Student: The target is a WYL domain-containing protein from Companilactobacillus: MQKIQNDYEKNYHDIKFECTLTKLGVELFYKNNYPNMYLKKVNKVYYLYGGYNQEEFDYMVQYLITLGNNVKINYPQELKDAYLAELKRIIAQY

The starting binder is an antibody Fv, numbered sequentially along each chain: VH: EVQLVESGGGLIQPGGSLRLSCAASGLSSGFLISSWVRQAPGKGLEWVSVLLLSGLTLYAGSVKGRFTISRDNSKNTLYLQMNSLRAEDTAVYYCAREPLRPRQTVWGQGTTVTVSS VL: DIQMTQSPSSLSASVGDRVTITCRASQSVDNYLNWYQQKPGKAPKLLIYAASNLQSGVPSRFSGSGSGTDFTLTISSLQPEDFATYYCQQGFYLDNMTFGPGTKVDIK

In silico complex, binder last:
């Protein structure tokens, strides 16, 4: 009980995110999902919801990069900015 | 634990307006998805509106153009602005909000809206 | 548009009976299926989430099973306080968060 309660309290501090996925993005998500994520569907568009704490931020950005052009980050702005910055760094290698 | 309390219901004539509020208390983790659901007397539950984390809003066809869902995160409150009310809008209105964890919808106690002449 | 159906629409049972209620979705909702209990004049109470997970504080006589399109709520030994209407609700399609029509359980 205390461990379960402590896990809930930790999760209340998680940063929430929302992305849209292409159909291929959904397939990629099912093949290699990250904990605490789940899909919803709105008007035939797939939405990926989840949470991350600040220690997971860099891992979250790298995970989203693995989805390539099959993900669009809607929220939060900080995550979107970091994702775009990583794409610029990747491009700059060439 | 998160608790939701609705308010703003009442008796109103057709064509009138009401604003429902849904105040959240308890842990302030916020919500991923927020909804209004209604139940007419003796009827089942009917979805009314949903507000996504990014701010996207969606409405049932029967209320589109007349109702507006919104939120004020600083007050931890969800709203439903109801305009051009009709007799068929008579119902108990519940807010239903989904926190990140646990992934379980939290319901308020309901607030009653009666639209009659 | 997703359609949700429930069977039966109503039933009468004695205390101690095993009660089974089914829910069918016209399209797959994965495991995003919740079961609610509602008593007259009260808000719906969540019993089962994600098809089979028992909500905290709900008696263990309630259980849920199924995935995709076919789901079942079971009350293993009906109690007097279980006199209520039970709804299934899919949470996958958010622009059509559809409830089943409900199953009324009356005690004989």
């Amino acid at each position: 009980m205390q461990k379960i309660q402590n896990d809930y309290e930790k999760n209340y501090h998680d940063i929430k995110f929302e992305c849209t996925l292409t159909k291929l993005g959904v397939e990629l998500f099912y093949k290699n999902n990250y904990p605490n994520m789940y899909l919803k569907k709105v008007n035939k568009v797939y939405y990926l919801y989840g949470g991350y704490n600040q220690e997971e931020f860099d891992y979250m950005v790298q995970y989203l990069i693995t989805l390539g052009n099959n993900v669009k980050i809607n929220y939060p702005q900080e995550l979107k900015d970091a994702y775009l910055a990583e794409l610029k760094r990747i491009i700059a290698q060439y | 634990e998160v608790q939701l309390v609705e308010s703003g219901g009442g008796l109103i004539q057709p064509g009138g307006s009401l604003r429902l509020s849904c105040a959240a208390s308890g842990l302030s983790s916020g919500f991923l998805i927020s909804s209004w659901v209604r139940q007419a007397p003796g009827k089942g539950l009917e979805w009314v509106s949903v507000l996504l984390l990014s701010g996207l809003t969606l409405y049932a066809g029967s209320v589109k153009g007349r109702f507006t869902i919104s939120r004020d995160n600083s007050k931890n409150t969800l709203y439903l602005q109801m305009n051009s009310l009709r007799a068929e809008d008579t119902a108990v209105y519940y807010c239903a909000r989904e926190p990140l964890r646990p992934r379980q919808t939290v319901w308020g106690q309901g607030t009653t809206v009666t639209v009659s002449s | 548009d997703i359609q949700m159906t429930q069977s039966p629409s109503s039933l009468s049972a004695s205390v101690g009976d095993r009660v089974t209620i089914t829910c069918r979705a016209s399209q797959s909702v994965d495991n995003y299926l919740n079961w609610y209990q509602q008593k007259p004049g009260k808000a719906p109470k969540l019993l089962i989430y994600a098809a089979s997970n028992l909500q905290s504080g709900v008696p263990s006589r309630f259980s849920g099973s199924g995935s995709g399109t076919d789901f079942t709520l079971t009350i293993s030994s009906l109690q007097p306080e279980d006199f209520a209407t039970y709804y299934c609700q899919q949470g996958f399609y958010l622009d059509n968060m559809t409830f089943g029509p409900g199953t009324k359980v009356d005690i004989k």

How does it sit?

Tutor: Mostly against the target's strands. The heavy loops cover target Lys16, Glu18, Tyr38 and Tyr49, while light CDR3 runs along target Leu39 to Asn43, pairing backbones with Lys41. However plausible, all structures and binding effects here are predictions, not measurements.

Student: What does heavy leucine 32 to valine do?

Tutor: It is predicted to be strongly deleterious. This CDR1 leucine rests against target Lys16, Tyr38 and Tyr49, and the variant has no reliable placement. Valine, shorter and branched near the backbone, may fail to fill that space.

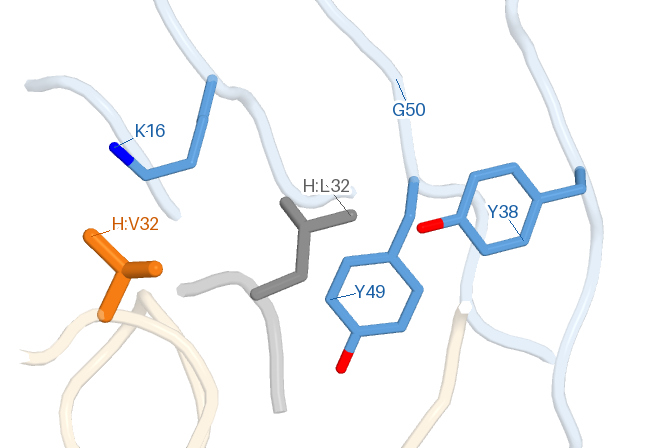
Heavy leucine 32 to valine on the earlier pose, with the old side chain gray, the new one orange, and target Lys16, Tyr38, Tyr49 and Gly50 blue. Here and below, any dashes link polar atoms that lie close in one sampled model; the text goes by what most predictions agree on, which may be fewer bonds.

Student: And heavy leucine 32 to threonine, with light phenylalanine 92 to tyrosine?

Tutor: The pair ranks far below the incumbent, still the starting design. Light Phe92 ordinarily lies against target Leu39, Lys40 and Lys41, but this variant cannot be placed confidently. Both substitutions bring hydroxyls into packed positions, and either could be responsible.

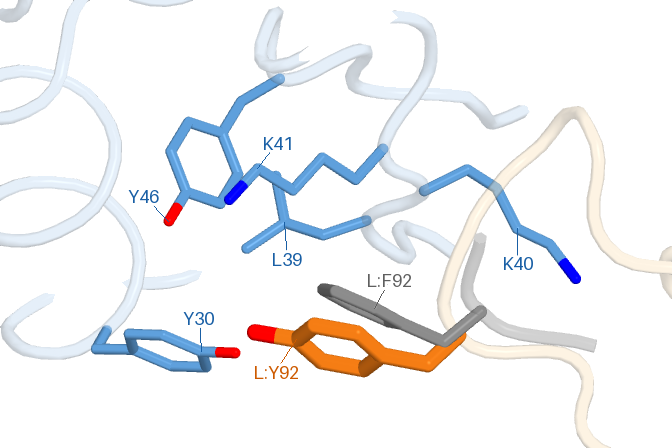
Light phenylalanine 92 to tyrosine on the earlier pose, beside target Leu39, Lys40 and Lys41.

Student: What about light phenylalanine 92 to tyrosine alone?

Tutor: That also ranks far lower, again without a dependable pose. One added hydroxyl is enough, perhaps because the site along target Leu39 to Lys41 offers it neither room nor a partner.

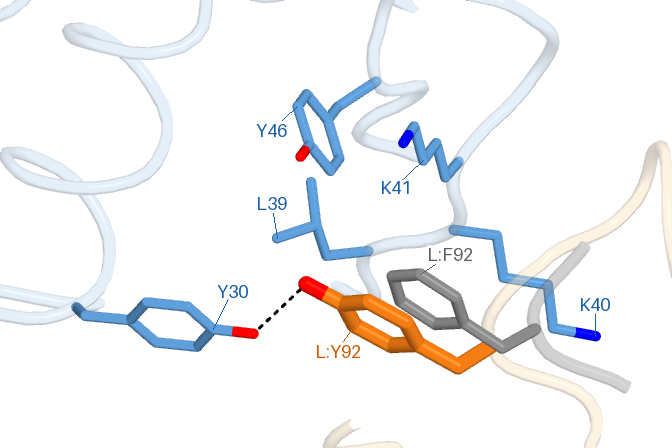
Light phenylalanine 92 to tyrosine among target Tyr30, Leu39, Lys40, Lys41 and Tyr46.

Student: Heavy leucine 27 to valine?

Tutor: It is predicted to be neutral, and the incumbent stays. The CDR1 leucine touches target Tyr12, whereas valine makes no lasting contact, so that interaction probably contributes little.

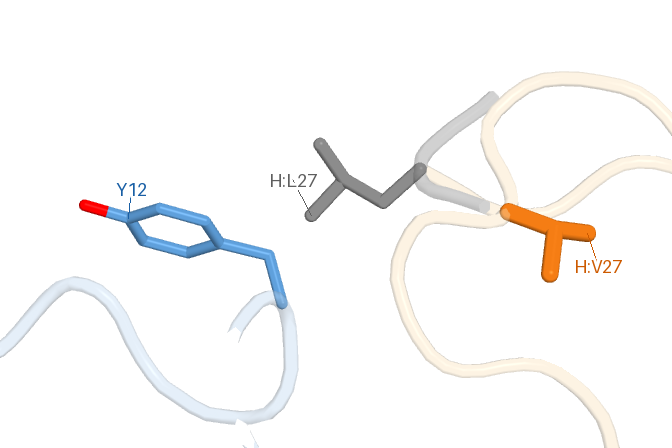
Heavy leucine 27 to valine near target Tyr12.

Student: How about heavy phenylalanine 31 to glutamine with heavy serine 54 to threonine?

Tutor: Together they are predicted to be very harmful, leaving the placement uncertain. Heavy Phe31 only grazes target Lys16, while heavy Ser54 hydrogen-bonds to target Glu18 through backbone and side chain. An extra methyl might crowd those bonds, or losing the ring might unsettle CDR1.

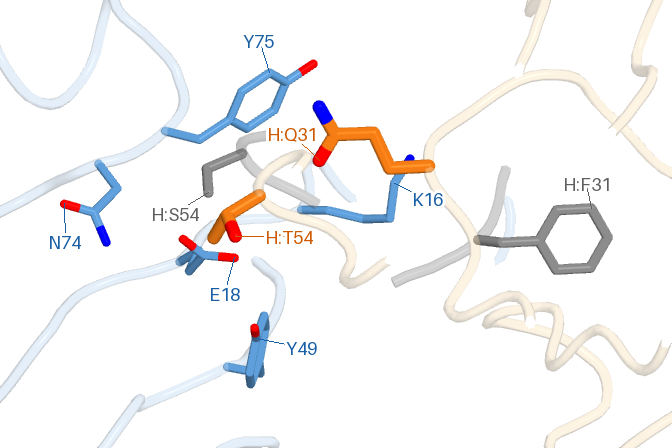
Heavy serine 54 to threonine and phenylalanine 31 to glutamine on the earlier pose, near target Lys16 and Glu18.

Student: What happens with heavy arginine 101 to aspartate?

Tutor: It ranks higher and becomes the incumbent. The CDR3 arginine forms a salt bridge with target Asp14 and contacts Asn11 and Asn36; aspartate instead packs against and hydrogen-bonds to target Tyr38. The binder shifts, so heavy Leu100 gains a backbone hydrogen bond to target Lys40, while heavy Glu98 loses its salt bridge to that lysine. A negative charge plausibly suits this lysine-bearing face.

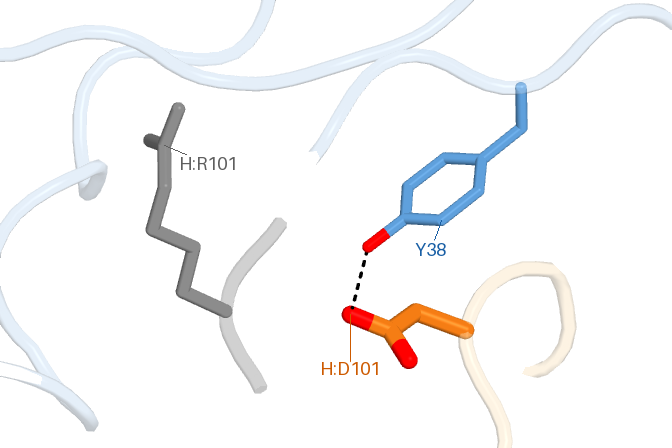
Heavy arginine 101 to aspartate beside target Tyr38, with the old binder overlaid on the new pose.

Student: Heavy leucine 100 to proline?

Tutor: This is predicted to be deleterious, so leucine stays. Proline meets target Lys16 in a shifted pose, giving up the backbone bond to target Lys40 and the packing against Tyr49. Heavy Asp101 also loses its packing on target Tyr38. Proline's rigid ring and missing amide hydrogen may reshape the loop.

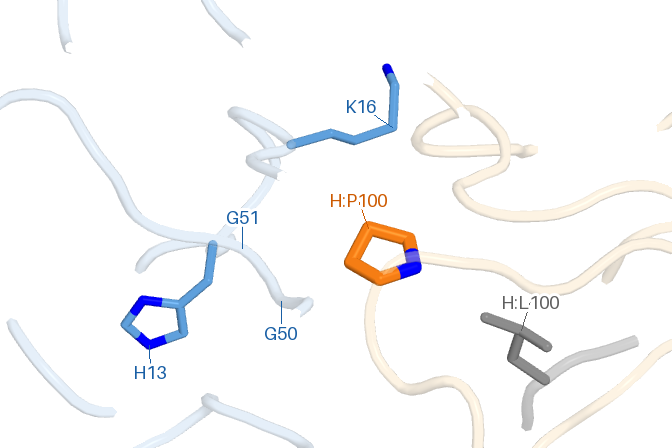
Heavy leucine 100 to proline in the new pose, near target His13, Lys16, Gly50 and Gly51.

Student: And heavy glutamate 98 to arginine with heavy leucine 100 to glutamine?

Tutor: That variant ranks far lower, and no trustworthy pose emerges. Heavy Glu98 sits just within reach of target Lys16, which could repel arginine, while glutamine puts a polar group where leucine meets target Tyr49. Their effects cannot be separated.

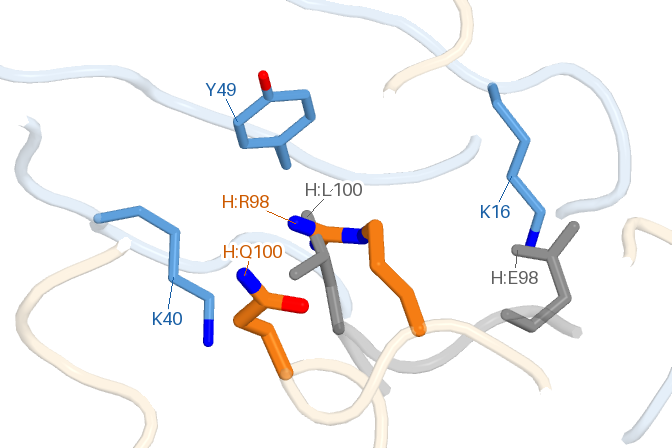
Heavy glutamate 98 to arginine and leucine 100 to glutamine on the earlier pose, with target Lys16, Lys40 and Tyr49.

Student: What about heavy proline 99 to isoleucine with light glycine 91 to aspartate?

Tutor: The pair is predicted to be beneficial, and both carry forward. Light Asp91 keeps glycine's backbone hydrogen bond to target Lys40 and adds a salt bridge, although heavy Leu100 trades its bond to that lysine for packing. Heavy position 99 has no stable target contact before or after. The charge pairing is an attractive explanation, but freeing the loop from proline could also matter.

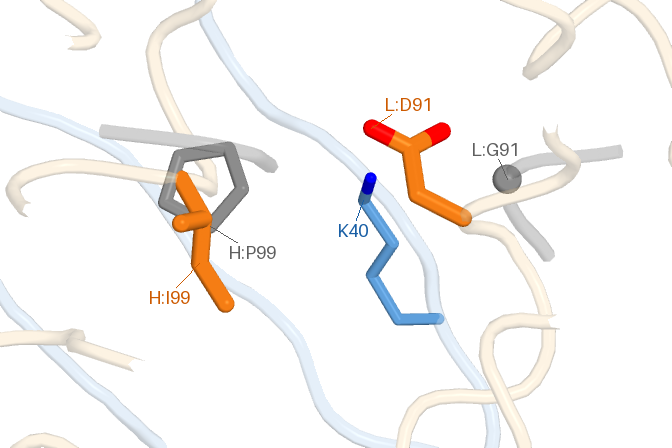
Light glycine 91 to aspartate and heavy proline 99 to isoleucine, with target Lys40.

Student: Heavy glutamine 104 to methionine with heavy threonine 105 to aspartate?

Tutor: This ranks higher, giving a new incumbent. The glutamine only brushes target Lys16, and neither new CDR3 residue holds a target contact. Elsewhere, light Tyr32 replaces light Phe92 against target Leu39. The contacts do not explain the gain.

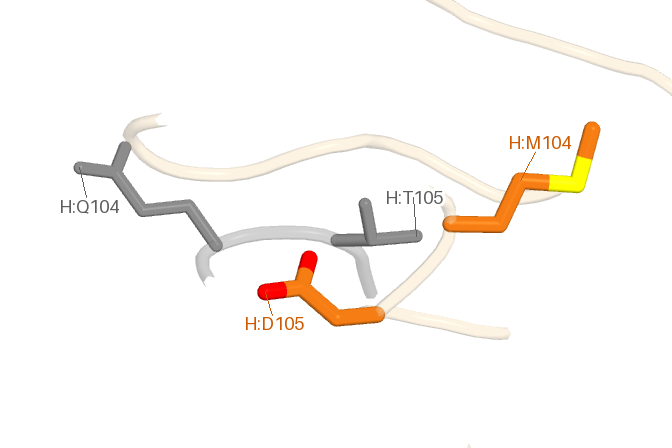
Heavy glutamine 104 to methionine and threonine 105 to aspartate, with no target residue close enough to draw.

Student: How does light leucine 94 to arginine fare?

Tutor: It is predicted to be harmful and is not kept. Arginine preserves the packing against target Lys40, Val42 and Tyr49 and the backbone pairing with Lys41, even adding a hydrogen bond to Tyr49. But the binder moves, and heavy Leu53 loses target Phe17 and Tyr49. Those losses, or positive charge beside target Lys40, may outweigh the new bond.

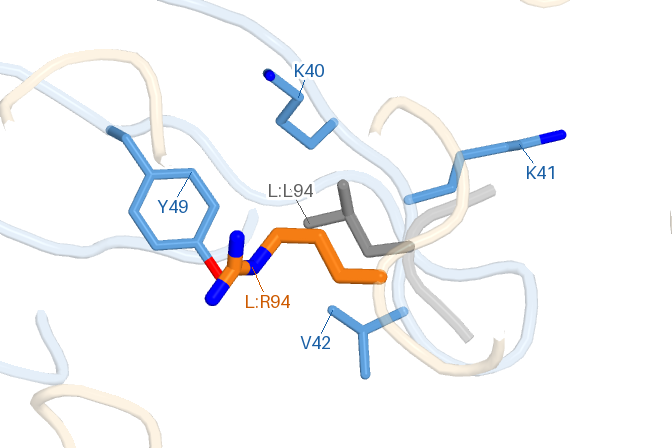
Light leucine 94 to arginine beside target Lys40, Lys41, Val42 and Tyr49.

Student: Heavy leucine 58 to isoleucine?

Tutor: It ranks lower, so leucine remains. Both side chains touch target Val42, but the pose shifts: heavy Leu53 loses target Tyr49, while heavy Leu52 gains target Tyr47. Different branching may reseat CDR2, though the contacts give no clear cause.

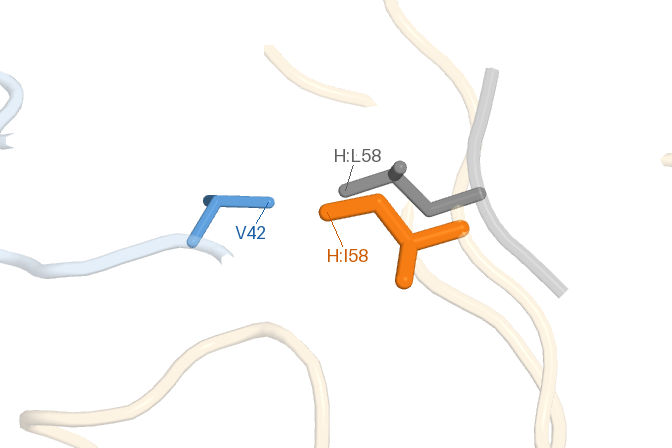
Heavy leucine 58 to isoleucine against target Val42.

Student: And heavy isoleucine 33 to threonine with heavy leucine 52 to tyrosine?

Tutor: The combination is predicted to be strongly deleterious, with no convincing placement. In the incumbent, heavy Ile33 leans on target Tyr49, and heavy Leu52 skims target Glu18, Val42, Tyr47 and Tyr49. Threonine may weaken the nonpolar packing, or tyrosine may be too bulky for the gap.

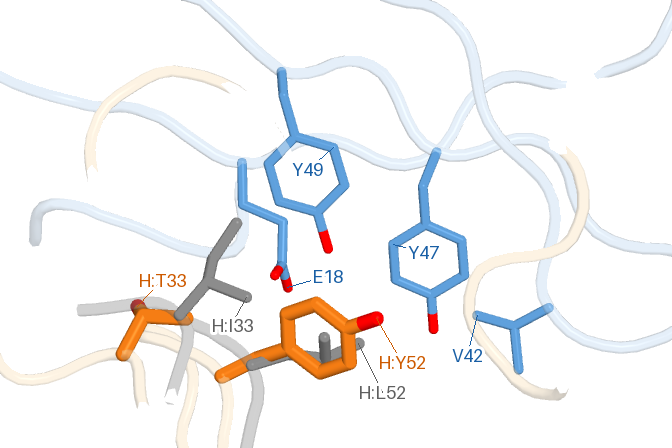
Heavy leucine 52 to tyrosine and isoleucine 33 to threonine on the earlier pose, with target Glu18, Val42, Tyr47 and Tyr49.

Student: Heavy phenylalanine 31 to tyrosine?

Tutor: It is predicted to be helpful and joins the incumbent. Phenylalanine here has no persistent contact, and tyrosine only grazes target Tyr12 and Lys16. As the pose adjusts, heavy Ile99 gains a backbone hydrogen bond to target Lys16, heavy Leu100 reaches target Tyr38, and a backbone bond to target Glu18 passes from heavy Leu53 to Ser54. The benefit may therefore be indirect.

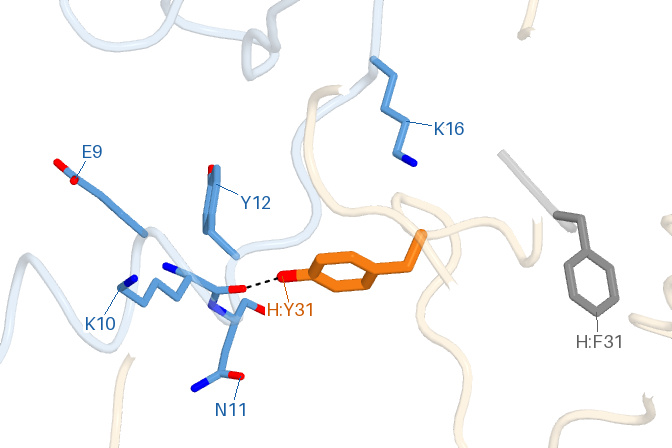
Heavy phenylalanine 31 to tyrosine in the new pose, near target Tyr12 and Lys16.

Student: What about heavy proline 102 to valine with light serine 56 to glycine?

Tutor: They rank lower, and neither is kept. Valine contacts target Tyr49 as proline does, and light position 56 has no settled contact either way. Heavy CDR3's contacts rearrange, with Ile99 losing its bond to target Lys16 and Glu98 gaining one. Proline may brace that loop, but the glycine could contribute too.

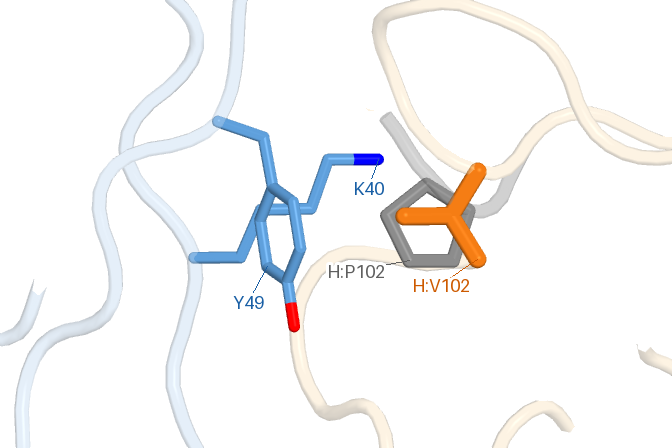
Heavy proline 102 to valine near target Lys40 and Tyr49.

Student: Which design is best overall?

Tutor: The one carrying heavy Tyr31, Ile99, Asp101, Met104 and Asp105 with light Asp91. It ranks far above the start, with a confidently predicted interface: VH: EVQLVESGGGLIQPGGSLRLSCAASGLSSGYLISSWVRQAPGKGLEWVSVLLLSGLTLYAGSVKGRFTISRDNSKNTLYLQMNSLRAEDTAVYYCAREILDPRMDVWGQGTTVTVSS VL: DIQMTQSPSSLSASVGDRVTITCRASQSVDNYLNWYQQKPGKAPKLLIYAASNLQSGVPSRFSGSGSGTDFTLTISSLQPEDFATYYCQQDFYLDNMTFGPGTKVDIK

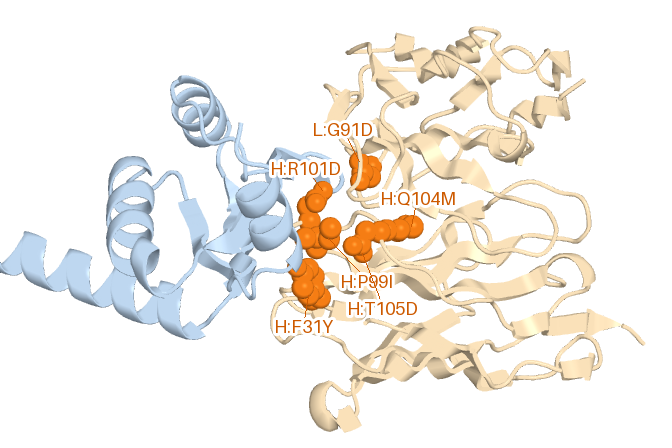
The final complex, with the target pale blue, the binder pale orange and side chains that differ from the start as orange spheres.

Student: What does this target want from a binder?

Tutor: The predictions favor acidic side chains facing its lysines: heavy Glu98 at target Lys16, and heavy Asp101 and light Asp91 at target Lys40. They favor nonpolar light Phe92 and Leu94, whose backbones pair with target Lys41, and aromatic light Tyr32 along target Tyr38 to Lys40. Heavy leucines 52, 53, 58 and 100 and Pro102 supply packing, while small, polar heavy Ser54 bonds to target Glu18.

They disfavor arginine at light 94 or heavy 101, and proline at heavy 100. Even conservative substitutions at packed positions, such as valine at heavy 32, isoleucine at heavy 58 or tyrosine at light 92, are predicted to be harmful.